The target is the Rap1a immunity protein domain-containing protein from Alphaproteobacteria.

Target sequence: MTVDTFLQKADALEKKGMMALFASDYKLLKSEVETASGQLREERLAAEKAGKRGAYCPPATPSLGSKELLASFRTLPPARRGIQVKDALRMLLARKYPCR

Starting minibinder: MSARLREVAEEIAEIVRGKLGPPEAKIPLLDAQARQLRIFERAIAEEDSEIIRNFLENFIRDYYNSGITDPEAQHIFALLEEGLALVKERMGLN

Here is the predicted structure of the unmutated complex.
């Protein structure tokens, strides 16, 4: 999904308080981030196997809270929010865990 | 606090914890809800009736505002109502 769609759904969930955990969109957004994270990990491992530099260099146990993720996505100007969540997540991880 | 209030509160906490999932396996989308669960779990352990009541009241308000009425939502709503009645009784409230 696009960052714009992701943020629209995340904003609607924030209005639901504790019941956000019971909303179908919560499962959808959680799955989107999990899928994107897995795909980025696969891309990084494939680049390493090919002897190439990865897009980001995380520690063994990386961490990322929803507040940090949403804040990062919200820094995108509205005109640039047509990119995929995976691409925005790649940008976030590259800033948080730069390669030396 | 009463055995039944503890049972109800612990069941609510277990349901919420299940919905959040394990902390290390996922990027938590709803950090505020995770923080509220930790506050609630501490209030159960410390038998802090005021914090328990506030949590239950706010959760019930969220239920009414959400429009979600599926069976899982109805189940936790029934627990929330019972818990609120029990904690109000413990506090000497109506």
């Amino acid at each position: 999904m696009t960052v714009d769609t992701f943020l629209q759904k995340a904003d609607a969930l924030e209005k639901k308080g504790m019941m956000a955990l019971f909303a179908s969109d919560y499962k959808l957004l959680k799955s989107e981030v999990e899928t994107a994270s897995g795909q980025l990990r696969e891309e990084r491992l494939a680049a390493e196997k090919a002897g190439k530099r990865g897009a980001y260099c995380p520690p063994a146990t990386p961490s990322l809270g929803s507040k940090e993720l949403l804040a990062s996505f919200r820094t995108l100007p509205p005109a640039r929010r047509g990119i995929q969540v995976k691409d925005a997540l790649r940008m976030l991880l590259a800033r948080k865990y730069p390669c030396r | 606090m009463s055995a039944r209030l503890r049972e109800v509160a612990e069941e609510i906490a277990e349901i919420v914890r299940g919905k959040l999932g394990p902390p290390e396996a996922k990027i938590p989308l709803l950090d505020a809800q995770a923080r509220q669960l930790r506050i609630f779990e501490r209030a159960i352990a410390e038998e802090d009736s005021e914090i328990i009541r506030n949590f239950l009241e706010n959760f019930i308000r969220d239920y009414y505002n959400s429009g979600i009425t599926d069976p899982e939502a109805q189940h936790i709503f029934a627990l929330l109502e019972e818990g609120l009645a029990l904690v109000k009784e413990r506090m000497g409230l109506n």

All structures and binding outcomes here are computed predictions, not measurements.

## Mutant 1

The binder changes p.Phe55Trp, p.Glu72Trp and p.Ile76Tyr enlarge helical residues, the first touching target Met18 and the others target Phe22. With these in place, the binder is predicted to fall far below the incumbent, the starting design. No reliable pose emerges, possibly because the added bulk crowds the interface.

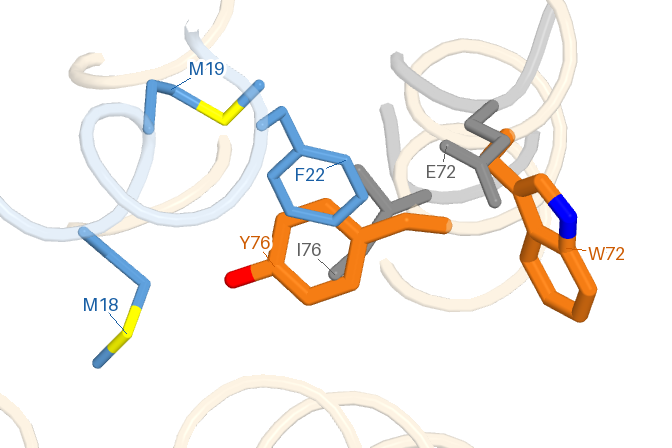
Changes p.Ile76Tyr and p.Glu72Trp near target Met18, Met19 and Phe22, with old side chains gray, new ones orange and target residues blue. Here and below, any dashes link polar atoms that lie close in one sampled model; the text follows the consensus of the predictions, so the two can differ.

## Mutant 2

Here p.Gln33Arg and p.Phe59Tyr alter two neighbors of target Met18, while p.Ala73Leu replaces a residue grazing target Met19 and Phe22. On assessment, predicted binding is far weaker than the incumbent's. Tyr59 adds a hydrogen bond and Leu73 packs more closely, but contacts elsewhere lapse, suggesting a disturbed fit.

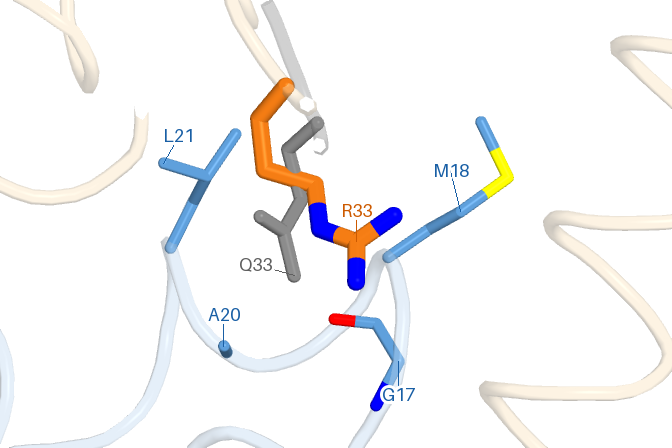
Change p.Gln33Arg near target Gly17, Met18 and Leu21.

## Mutant 3

The change p.Lys26Ser removes a like charge beside target Lys30, and p.Phe77Lys lies off the interface. Checked in silico, the pair looks like a wash. Neither new residue makes a steady contact, so the repulsion probably costs little.

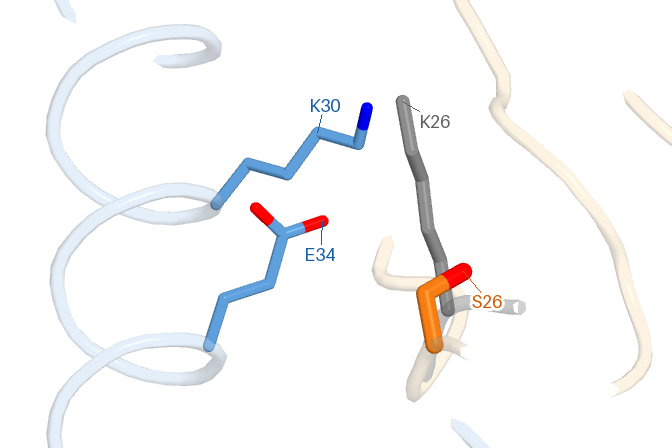
Change p.Lys26Ser near target Lys30 and Glu34.

## Mutant 4

In the binder's loop, p.Pro28Phe replaces a backbone partner of target Ser66, and p.Leu29Ile a residue lying against target Phe6, Tyr26 and Leu29. This variant is a stronger predicted binder and becomes the incumbent.

Phe28 takes over that hydrophobic patch, also reaches target Val33 and Leu69, and pairs its backbone with target Leu64. Ile29 now pairs with target Ser66. Burial of the ring plausibly helps, although neither change is tested alone.

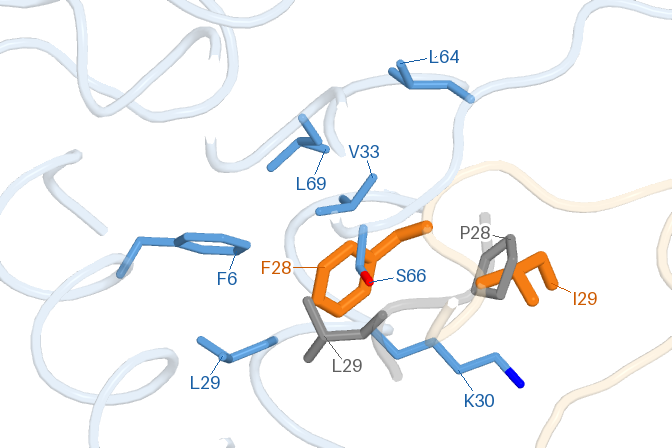
Changes p.Pro28Phe and p.Leu29Ile near target Phe6, Val33, Leu64 and Ser66.

## Mutant 5

The changes p.Leu20Trp, p.Phe28Val and p.Asp31Thr alter contacts with target Leu21, the Phe6 patch and Ser66–Lys67, respectively. If they go ahead, the incumbent is expected to remain the better binder. Val28 makes only backbone bonds and Thr31 loses target Lys67, either of which could explain the decline.

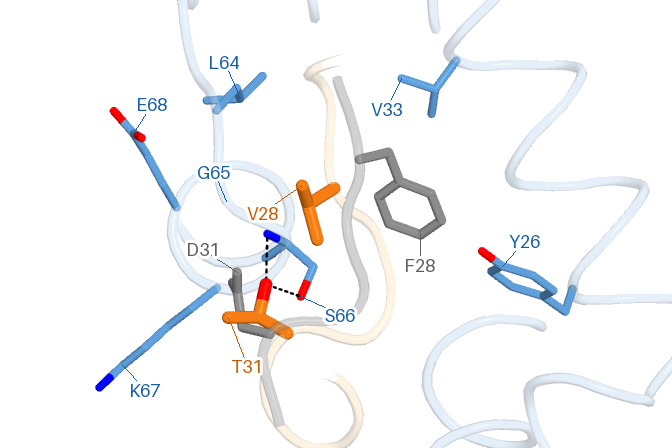
Changes p.Phe28Val and p.Asp31Thr near target Val33, Ser66 and Lys67.

## Mutant 6

This mutant combines p.Ala25Gly, p.Lys26Ser and p.Ile27Phe. Ala25 has no steady contact, Lys26 forms a salt bridge with target Glu34, and Ile27 touches target Val33 and Leu64. With all three in place, the binder outperforms the incumbent in prediction and replaces it.

Gly25 bonds backbone to backbone with target Pro62, as Ser26 and Ile29 do with target Leu64. Phe27 rests on target Ser37, Pro62, Leu64 and Leu93. Longer strand-like pairing and broader packing together appear to outweigh the lost salt bridge.

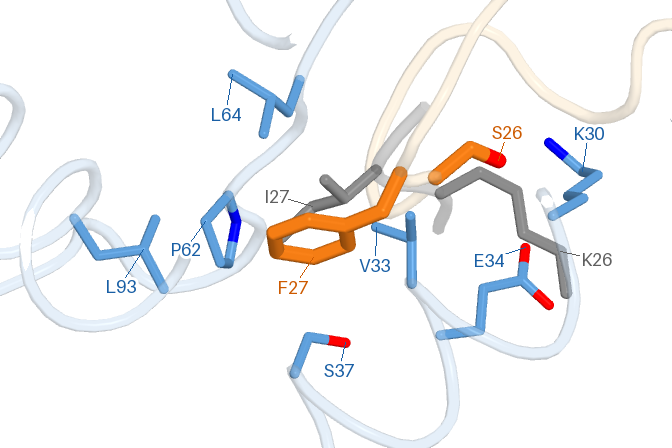
Changes p.Ile27Phe and p.Lys26Ser near target Glu34, Pro62, Leu64 and Leu93.

## Mutant 7

The changes p.Ile15Val, p.Gln33His and p.Phe59Ile affect residues around the target's Met18–Phe22 helix, where Phe59 spans target Met18, Met19 and Phe22. Assessed computationally, the binder underperforms the incumbent. Val15 and His33 preserve their contacts, but Ile59 reaches only target Met18, making the missing ring a likely cause.

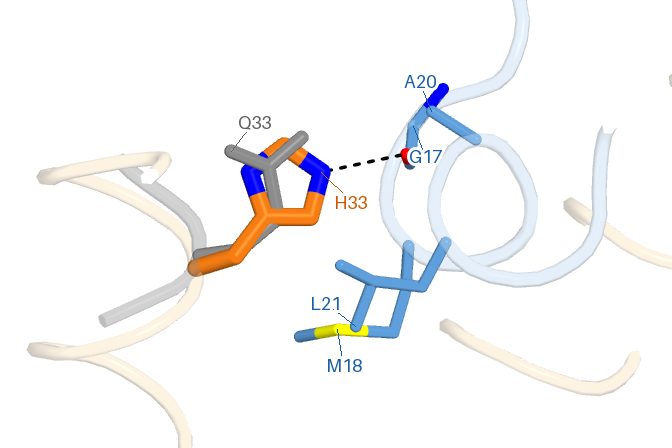
Change p.Gln33His near target Gly17, Met18 and Leu21.

## Mutant 8

Here p.Phe59Ile joins p.Leu30Val and p.Ser66Thr. Binder Leu30 touches target Leu21 and Tyr26, and binder Ser66 touches target Met19. In silico, this looks like a downgrade. Val30 loses target Leu21, Ile59 loses target Phe22, and Thr66 shifts to target Lys16, consistent with thinner hydrophobic coverage.

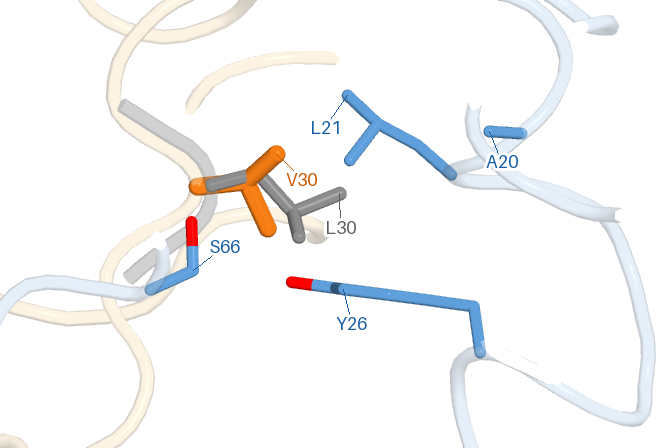
Change p.Leu30Val near target Leu21 and Tyr26.

## Mutant 9

The changes p.Ser26Phe, p.Phe28Gln and p.Ser66Ile replace partners of target Leu64, the Phe6 patch and Met19, respectively. Set against the incumbent, the variant is a much weaker predicted binder. Phe26 and Ile66 add packing, apparently too little to compensate as polar Gln28 leaves the patch.

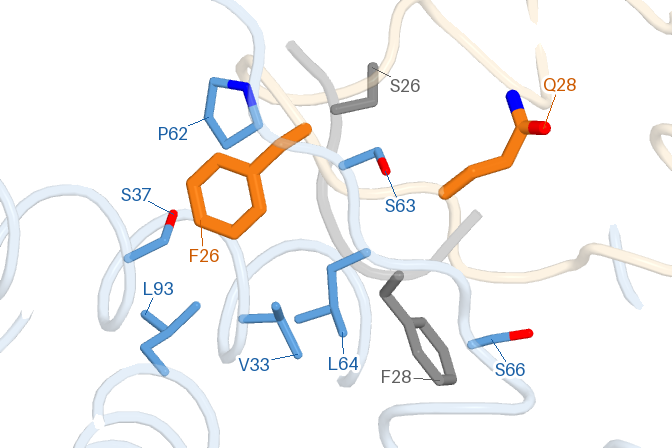
Changes p.Phe28Gln and p.Ser26Phe near target Val33, Pro62 and Leu64.

## Mutant 10

The changes p.Gly25Trp, p.Phe59Val and p.Asp62Tyr affect the backbone bond to target Pro62, the ring over target Met19 and Phe22, and a hydrogen bond to target Met18. If they go ahead, the incumbent is expected to bind far better. Both bonds disappear and Val59 retains only target Met18, so several losses probably add up.

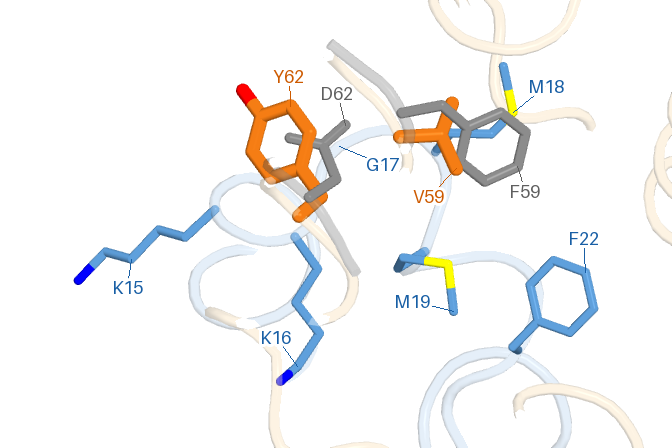
Changes p.Asp62Tyr and p.Phe59Val near target Met18, Met19 and Phe22.

## Mutant 11

Together, p.Phe27Glu, p.Phe28Ser and p.Ile29Thr make the loop polar where it meets target Phe6, Leu64 and Leu93. With these in place, the modelled binder greatly underperforms the incumbent. Most local packing and several backbone bonds vanish, suggesting that nonpolar side chains hold the loop in register.

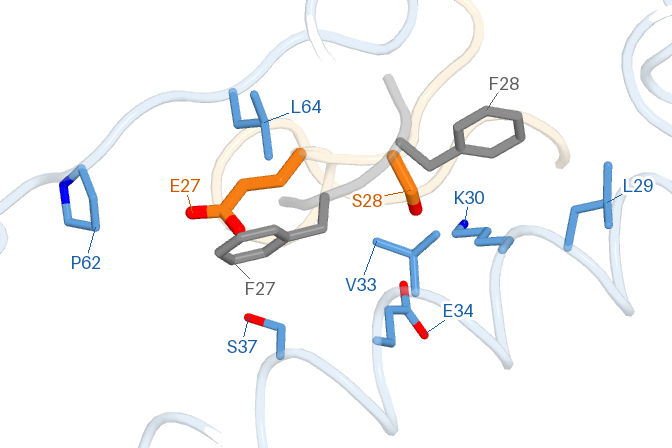
Changes p.Phe28Ser and p.Phe27Glu near target Val33, Pro62 and Leu64.

## Mutant 12

The changes p.Lys19Met, p.Phe28Leu and p.Phe55Met replace residues on target Leu21–Phe22, the Phe6 patch and Met18, respectively. On assessment, predicted binding falls below the incumbent's. Met19 loses a hydrogen bond to target Tyr26 and Met55 loses steady contact. Leu28 keeps the same neighbors, though it may fill the space less fully.

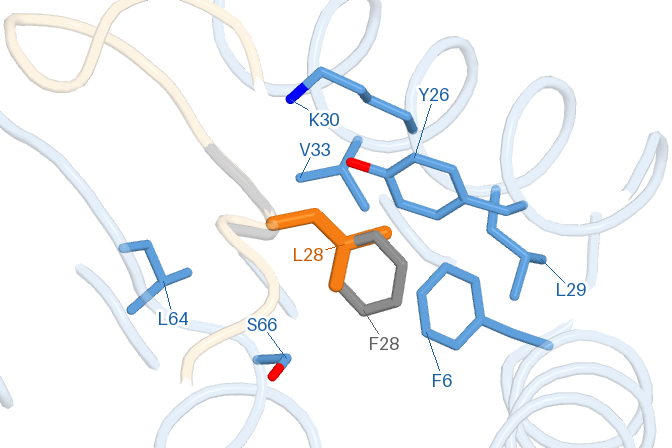
Change p.Phe28Leu near target Phe6, Tyr26 and Val33.

## Mutant 13

Here p.Asp62Leu, p.Ser66Asp and p.Glu72Tyr alter partners of target Met18, Met19 and Phe22, respectively. Checked in silico, the set looks like a large downgrade. Leu62 cannot make aspartate's hydrogen bond and Tyr72 only grazes target Phe22. New salt bridges to target Lys16 and Lys27 seemingly fail to compensate.

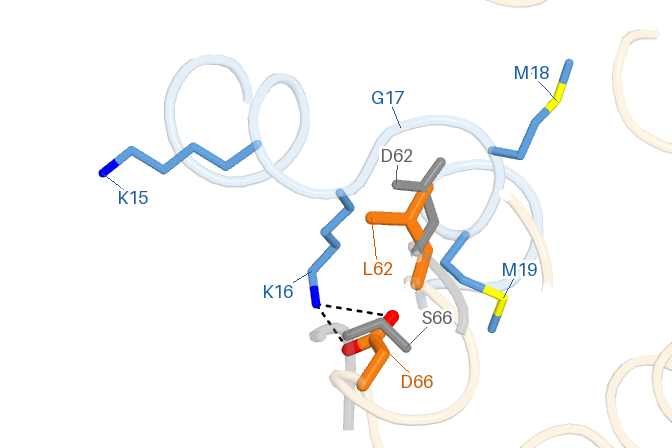
Changes p.Asp62Leu and p.Ser66Asp near target Lys16, Met18 and Met19.

## Mutant 14

The changes p.Gly25Leu and p.Phe59Ile revisit the glycine paired with target Pro62 and the ring on the target's Met18–Phe22 helix. The variant is a weaker predicted binder than the incumbent. Three loop backbone bonds lapse and Ile59 touches only target Met18, so both sites may contribute.

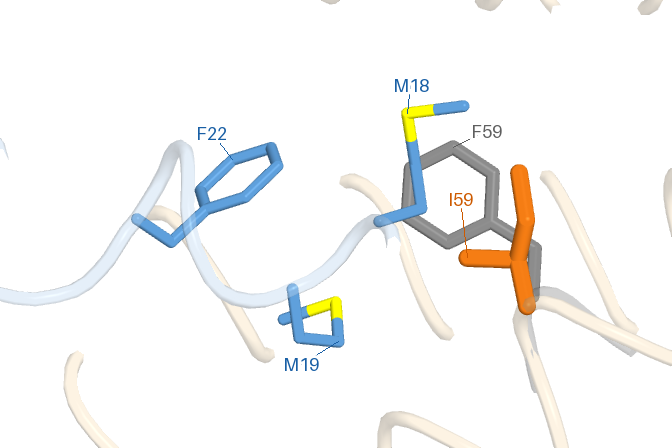
Change p.Phe59Ile near target Met18, Met19 and Phe22.

## Mutant 15

The change p.Ala3Glu lies off the interface, while p.Phe27Leu replaces the ring on target Ser37, Pro62, Leu64 and Leu93. If both go ahead, the incumbent is expected to be matched, so it stays. Leu27 covers target Pro62, Ser63 and Leu64, which appears sufficient.

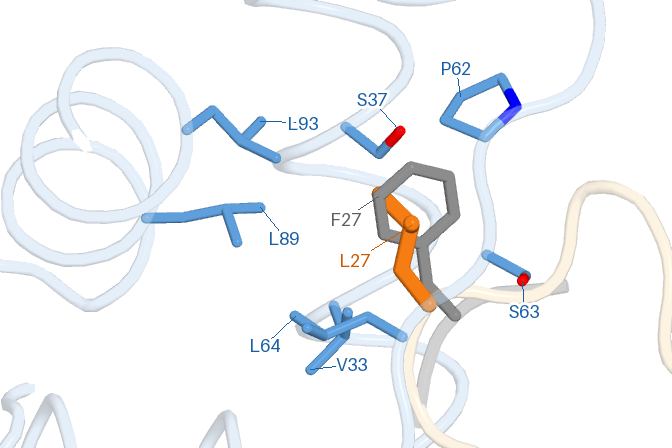
Change p.Phe27Leu near target Pro62, Leu64 and Leu93.

## Mutant 16

Here p.Phe59Ile accompanies p.Ser26Tyr and p.Asp31Leu. Ser26 bonds to the target backbone at Leu64, and Asp31 at Ser66 and Lys67. With these changes in place, the binder is predicted to trail the incumbent widely. Tyr26 gains packing, but those bonds are lost and Ile59 again covers less, probably a poor exchange.

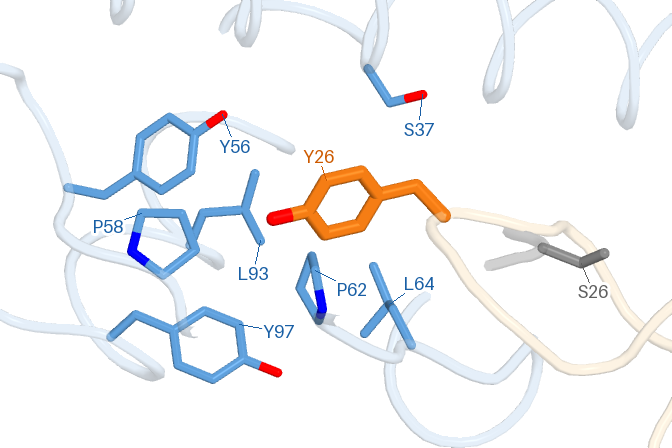
Change p.Ser26Tyr near target Ser37, Pro62 and Leu93, with the old binder laid onto the new pose.

## Mutant 17

The changes p.Ile29Leu and p.Asp31Asn affect bonding along target Leu64–Lys67, and p.Ile76Leu a contact with target Phe22. Assessed computationally, the binder falls far short of the incumbent. Leu76 keeps its contact, but binder Leu29 loses target Leu64 and Asn31 bonds only to target Lys67. A carboxylate may suit the backbone amides at this helix start better than a neutral group.

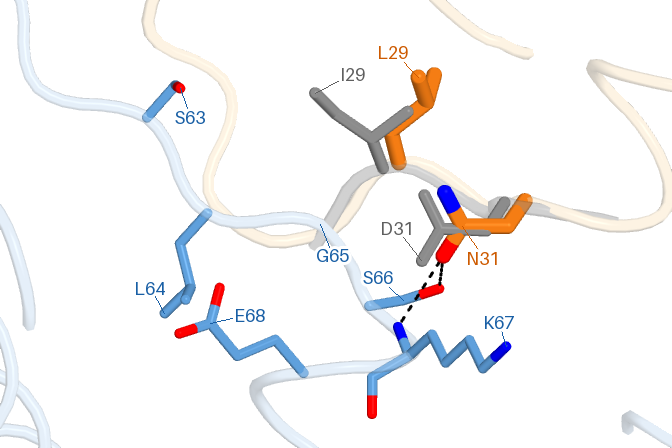
Changes p.Ile29Leu and p.Asp31Asn near target Leu64, Ser66 and Lys67.

## Mutant 18

The changes p.Asp31Thr and p.Gln33Met replace side chains bonded to the target backbone at Ser66–Lys67 and Gly17, respectively. In silico, the pair looks like a major downgrade. Neither replacement keeps those hydrogen bonds, which likely explains the drop.

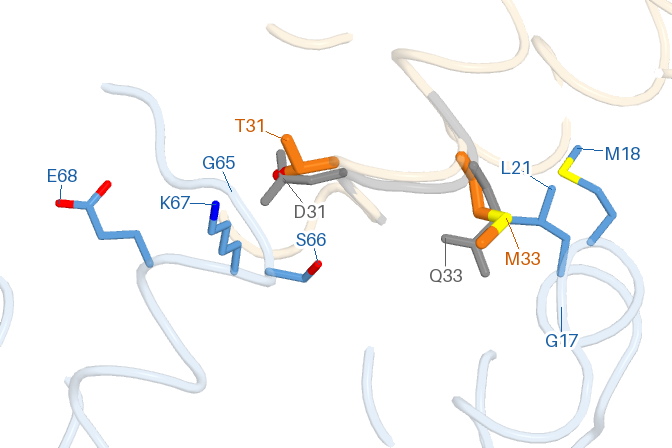
Changes p.Gln33Met and p.Asp31Thr near target Gly17, Ser66 and Lys67.

## Mutant 19

The change p.Phe27Ala removes the ring on target Pro62 and Leu64, while p.Tyr64Glu and p.Asp70Gly alter residues with little or no target contact. Set against the incumbent, the variant is a weaker predicted binder. Ala27 scarcely reaches the target and three backbone bonds to target Leu64 disappear, suggesting that packing here supports the pairing.

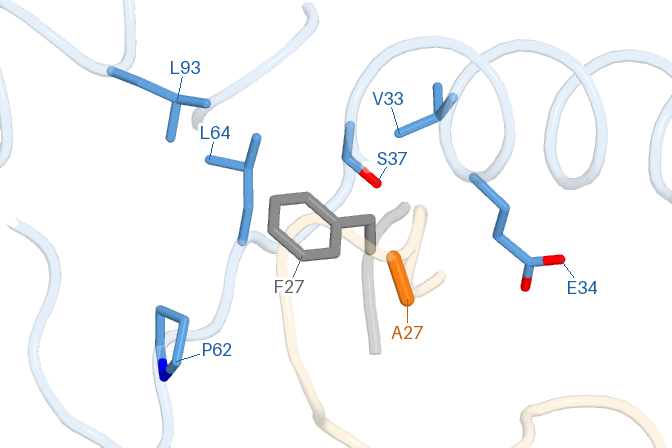
Change p.Phe27Ala near target Pro62, Leu64 and Leu93.

## Final design

The best design is mutant 6, which carries p.Ala25Gly, p.Lys26Ser, p.Ile27Phe, p.Pro28Phe and p.Leu29Ile and is predicted to bind far better than the start.

Final sequence: MSARLREVAEEIAEIVRGKLGPPEGSFFILDAQARQLRIFERAIAEEDSEIIRNFLENFIRDYYNSGITDPEAQHIFALLEEGLALVKERMGLN

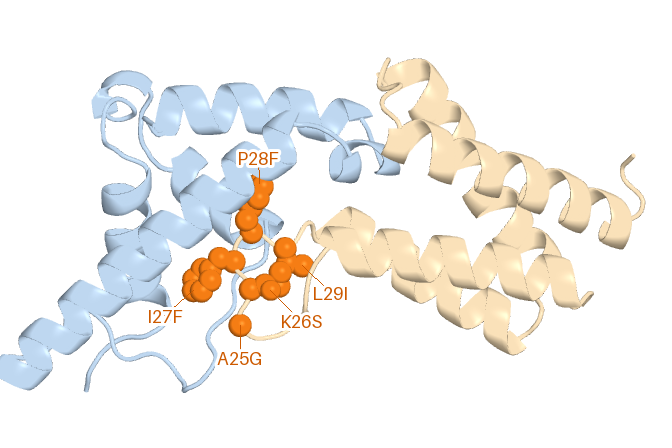
The final complex, with the target pale blue, the binder pale orange and side chains that differ from the start as orange spheres.

The predictions favor a binder loop at positions 25–29 that pairs its backbone with target Pro62, Leu64 and Ser66. They prefer small residues at 25 and 26, phenylalanine or leucine at 27, and phenylalanine at 28 to fill the patch around target Phe6. On the target's Met18–Phe22 helix, they favor broad hydrophobic coverage from binder Leu30, Phe55 and Phe59. Binder Asp31, Gln33 and Asp62 supply polar anchors to the target backbone.

Because every mutant combines changes, these preferences are inferences. The predictions disfavor combinations that put small or polar residues at 27 or 28, shorten Phe59, replace the polar anchors, or add bulky aromatics around target Met18 and Phe22.